Q: The target is an HNH nuclease domain-containing protein from Mycobacteriales.

Target sequence: MATKTRAQLYERAHGCCEICGIWGANNAHHRRNRSQGRLDTLSNLMLLCGSGTTGCHGWVTEHPEESITEGWTIPRGDRRVPADVKVSRFDRVLGARRLVLLDDDGGIEEAA

Starting minibinder sequence: MSEEIKEQLPLMKKYQGDLTFEQFVESLKNSNVGQEYFKENGPPDDPKVQEMLKEMYEEYKKL

Here is the predicted structure of the unmutated complex.
Amino acid sequence: MATKTRAQLYERAHGCCEICGIWGANNAHHRRNRSQGRLDTLSNLMLLCGSGTTGCHGWVTEHPEESITEGWTIPRGDRRVPADVKVSRFDRVLGARRLVLLDDDGGIEEAA
Amino acid sequence: MSEEIKEQLPLMKKYQGDLTFEQFVESLKNSNVGQEYFKENGPPDDPKVQEMLKEMYEEYKKL
């Protein structure tokens, strides 16, 4: 992952888990698990707490159906680009998750 | 210290601030960069890895 992309991910997240809001998140989660193409885009990344088996990162791994519903995982058969897939993301002002679209420049757009 | 660790530590400092050594190691364990480091160099409780972690922590405190 490029240095600029990692810094932008942290800045968008303010160092907090983008699912639960907890301080100290350090795992870059890929919504679409890659093979080809540019999967290290900001729209395809979420900063999550935990590790491969713990926290929100672990939960997303263990619960693929729920994660697809929330937009945290984009399944192999889904051809949409990540920036067009709504995702349930923690909003620090609301103190709760809301649906958004993530762009590739670190922006967040509200989605209904 | 790898290029990836050199990039990770300032981000941890900026967003997590001052940490104890134990908190620093835990944050690194819960990062992609730290996980790769431990995979290549051994587990955090290995004495040789502990020496490397203490050197990283001294750099972290300076940031």

A: All structures and binding effects here are computed, not measured.

Q: The first trial changes the binder's Q to F at position 16. Is that predicted to be better, worse or a tie?

A: Worse. Q16 rests against target G24 and hydrogen-bonds to its backbone. Phenylalanine cannot make that bond, but the variant has no reliable pose, so the cause is uncertain. The starting design remains the parent.

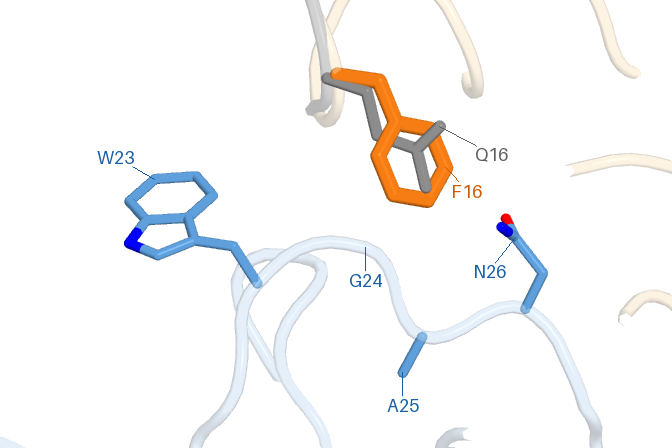
Q to F at position 16, overlaid on the parent's pose, with the old side chain gray, the new one orange and target W23, G24, A25 and N26 blue. Only one of the repeated predictions is pictured each time, with dashes for its possible hydrogen bonds; the description keeps to bonds found in a majority of the models.

Q: With L to A at position 11, is binding tightened or loosened?

A: Greatly loosened, by the prediction. L11 nestles against target R6, A7 and Y10. The variant cannot be placed with confidence, but alanine is probably too small to fill that space.

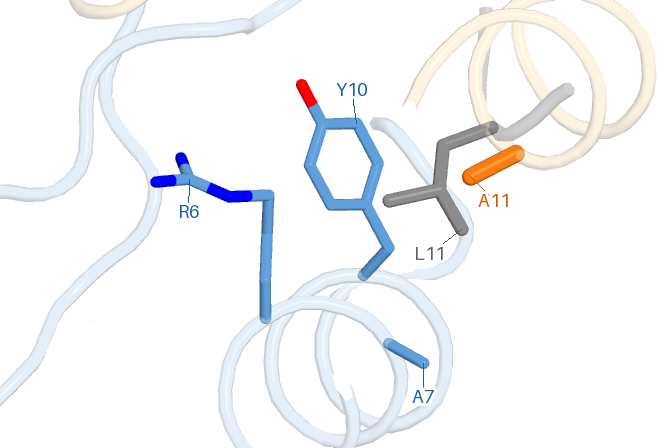
L to A at position 11, overlaid on the parent's pose, beside target R6, A7 and Y10.

Q: Take Q to L at position 8, Q to E at 35 and M to L at 52. Is the predicted binder stronger or weaker?

A: Much stronger, and it becomes the parent. Q35 only grazes target N27 and S51, whereas E35 leans on S51 and hydrogen-bonds to the G52 backbone. L8 gives up hydrogen bonds to target Y10 and N26, and position 52 has no lasting contact either way. Binder E4 gains a salt bridge to target R6, while binder N30 loses its backbone bond to target N27. No single edit can take the credit from this trial.

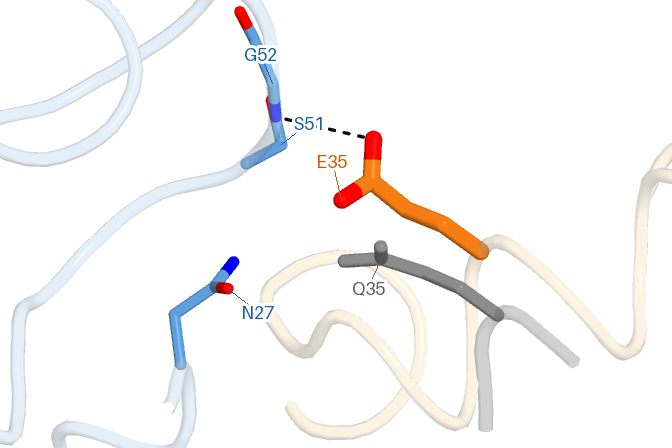
Q to E at position 35, with target N27, S51 and G52.

Q: Does S to N at position 31 bring stronger binding than the parent's?

A: No, predicted binding weakens sharply. S31 sits in a loop against target N26. A larger side chain may not fit there, though the variant's pose is uncertain.

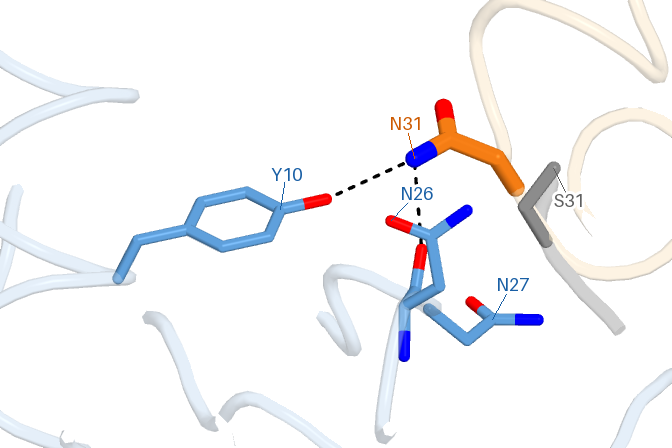
S to N at position 31, with target Y10, N26 and N27.

Q: With E to S at position 35, would the binder hold on more firmly?

A: No, far less firmly, as modelled. Serine loses the bond to target G52 and only brushes S51, suggesting that glutamate's reach matters. Binder E4 also loses its salt bridge, and binder E7 its packing against target T3.

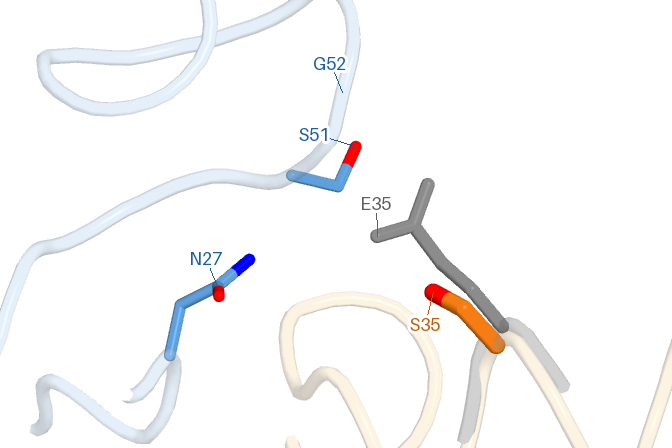
E to S at position 35, with target N27, S51 and G52.

Q: Better, worse or a tie for P to A at position 43?

A: A predicted tie, so the parent stays. Neither residue keeps contact with the target from this loop.

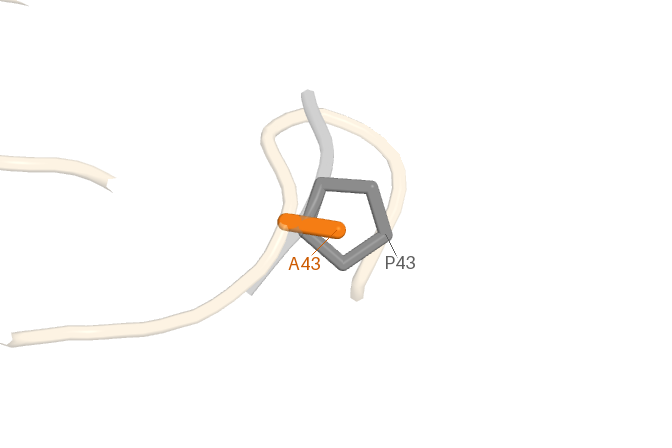
P to A at position 43, with no target residue near enough to draw.

Q: Do Y to W at position 15, V to I at 33 and E to I at 35 together tighten or loosen binding?

A: They loosen predicted binding greatly, leaving no dependable pose. In the parent, Y15 lies against target Y10, H14 and G15, V33 skims target R6, and E35 bonds to target G52. Isoleucine's side chain cannot hydrogen-bond, which may contribute, but the edits are not separated here.

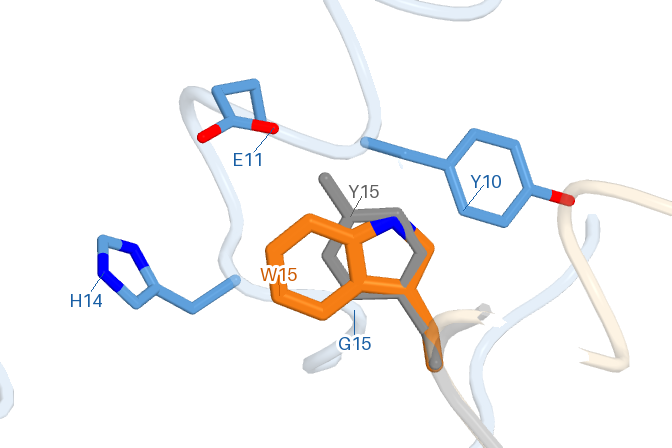
Y to W at position 15, with target Y10, E11, H14 and G15.

Q: Would Y to S at position 15, K to R at 29 and N to R at 32 make a stronger or weaker binder?

A: Much weaker, as computed. Serine removes the Y15 ring, K29 has only a glancing contact with target S51, and arginine adds bulk where N32 meets target N27 and bonds to the A28 backbone. With combined edits and no trustworthy pose, the cause stays open.

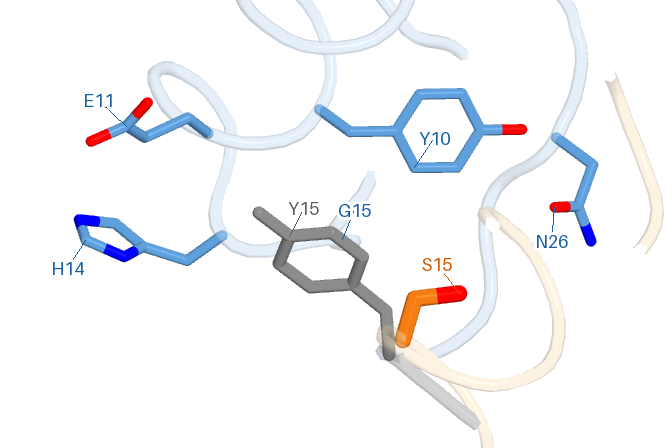
Y to S at position 15, overlaid on the parent's pose, near target Y10, E11, H14, G15 and N26.

Q: Does N to Y at position 30 strengthen binding?

A: No, it is expected to weaken. N30 touches target G50, and tyrosine reaches S51 as well. The contacts do not explain the decline.

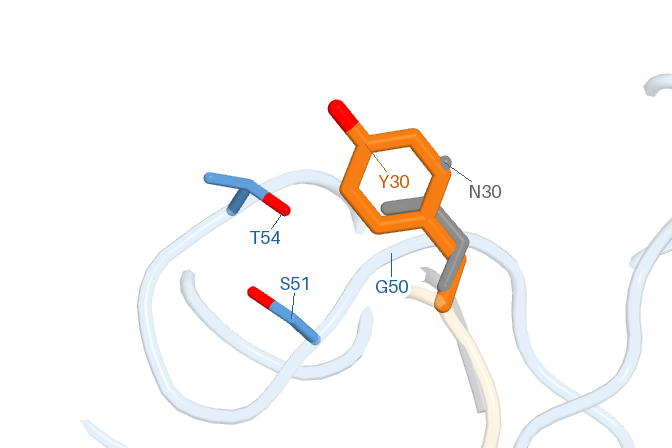
N to Y at position 30, with target G50, S51 and T54.

Q: Would Y to W at position 15, on its own, give a firmer hold?

A: No, the modelled hold is about the same. Tryptophan keeps tyrosine's contacts and adds target E11, which also forms a salt bridge with binder K14. The parent stays. The earlier loss with W15 therefore probably involves the accompanying isoleucine edits.

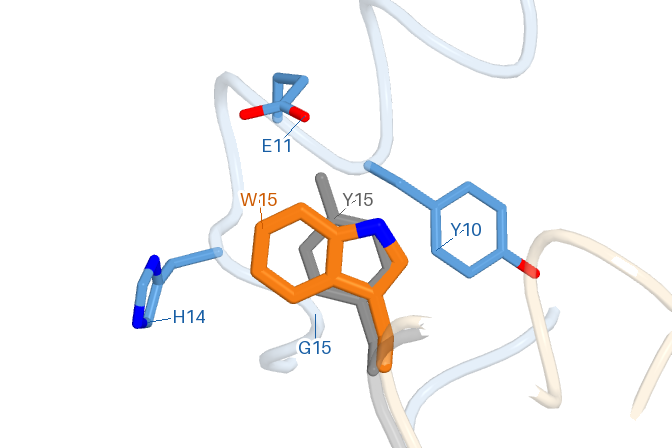
Y to W at position 15, with target Y10, E11, H14 and G15.

Q: How would you tag E to D at position 4: better, worse or tie?

A: A tie in the predictions, so E4 stays. The shorter aspartate loses the salt bridge to target R6, and binder Q16 loses contact with target W23. Neither interaction seems essential here.

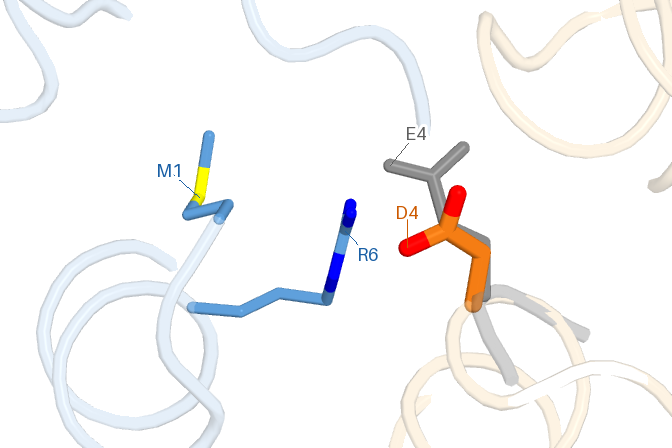
E to D at position 4, with target M1 and R6.

Q: On the current parent, does Q to F at position 16 tighten or loosen binding?

A: It tightens predicted binding and is carried forward. Q16 here touches target W23 and G24 and hydrogen-bonds to G24 and N26. Phenylalanine trades those bonds for broader packing across target G15, W23, G24 and N26, where the glycines plausibly let a flat ring lie close. Binder S27 gains hydrogen bonds to target N26 and binder Y15 reaches target E11, while binder N32 leaves target N27. The same edit hurts the starting design, so its benefit appears to depend on the changes at 8, 35 or 52.

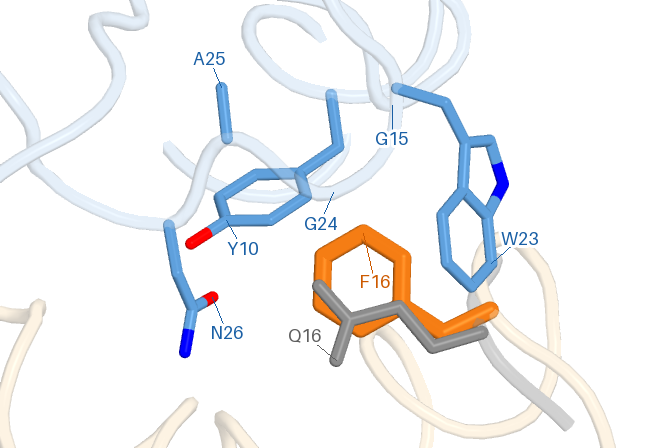
Q to F at position 16, with target Y10, G15, W23, G24, A25 and N26.

Q: Is the binder stronger or weaker with N to D at position 32?

A: Stronger, as computed, and this becomes the parent. Aspartate keeps the bond to the target's A28 backbone, settles against that residue and adds a salt bridge to R6, probably helped by offering a negative charge in a similar shape. Binder E4 loses its own bridge to target R6, and binder E35 gains a hydrogen bond to target N27.

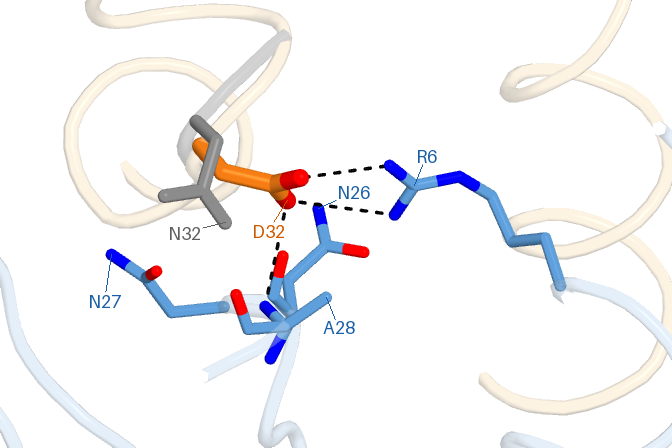
N to D at position 32, with target R6, N26, N27 and A28.

Q: Does E to Q at position 7 bring stronger binding?

A: No, predicted binding matches the parent, which is kept. Glutamine preserves the hydrogen bond to target T3 but not the packing against it.

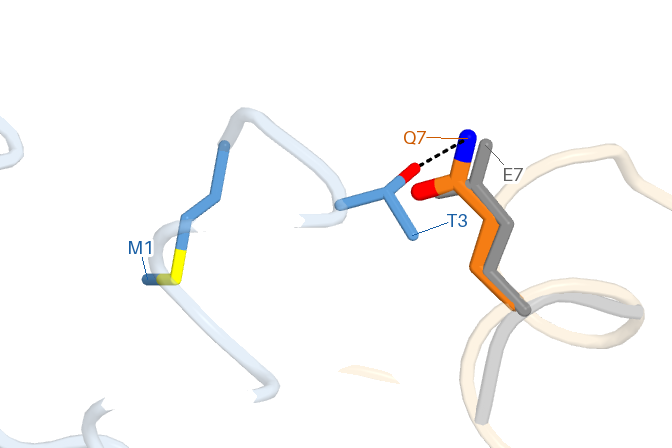
E to Q at position 7, with target M1 and T3.

Q: Would E to R at position 7 hold the target more firmly?

A: No, about as firmly, by the prediction, so E7 stays. Arginine scarcely meets target T3, suggesting that even the hydrogen bond is dispensable.

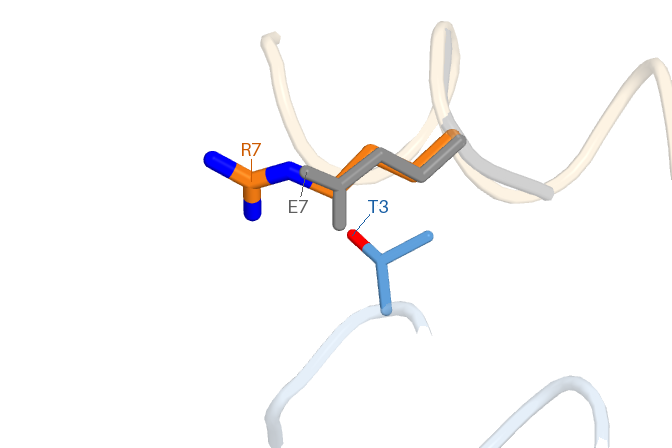
E to R at position 7, with target T3.

Q: Is Y to F at position 15 better, worse or a tie?

A: A computed tie, leaving the parent unchanged. The ring still covers target Y10, E11, H14 and G15, and the backbone still bonds to target W23. Binder K14 gains a salt bridge to target E11. Tyrosine's hydroxyl seems unnecessary.

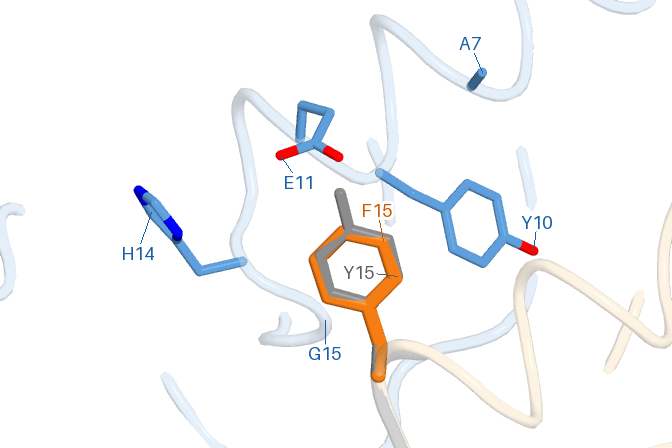
Y to F at position 15, with target A7, Y10, E11, H14 and G15.

Q: With Y to N at position 15, is binding tightened or loosened?

A: Loosened, as modelled. Of tyrosine's target contacts, asparagine keeps only Y10, and binder F16 loses touch with target G15. A small polar side chain apparently cannot replace the ring.

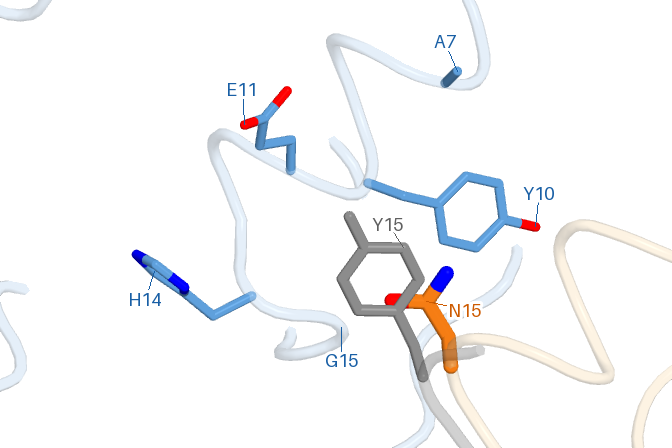
Y to N at position 15, with target A7, Y10, E11, H14 and G15.

Q: Which design is best overall?

A: The one carrying L8, F16, D32, E35 and L52, predicted to bind far better than the start: MSEEIKELLPLMKKYFGDLTFEQFVESLKNSDVGEEYFKENGPPDDPKVQELLKEMYEEYKKL

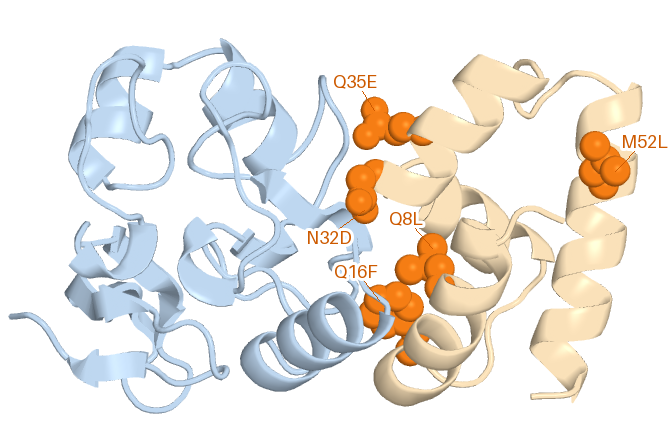
The final complex, with the target pale blue, the binder pale orange and side chains that differ from the start as orange spheres.

Q: What does this target want from a binder?

A: The predictions favor leucine at binder position 11, against the target helix bearing R6, A7 and Y10, and an aromatic ring at 15, where Y, F and W are comparable. They favor phenylalanine at 16 over target W23 and G24, though only with the earlier edits in place. On the polar side, they favor a small serine at 31 beside target N26, aspartate at 32 for target R6 and A28, and glutamate at 35 to reach target N27, S51 and G52.

Binder positions 4, 7 and 43 tolerate the edits tried. The predictions argue against shrinking the side chain at 11 or 35, removing the ring at 15, or adding bulk at loop positions 30 and 31.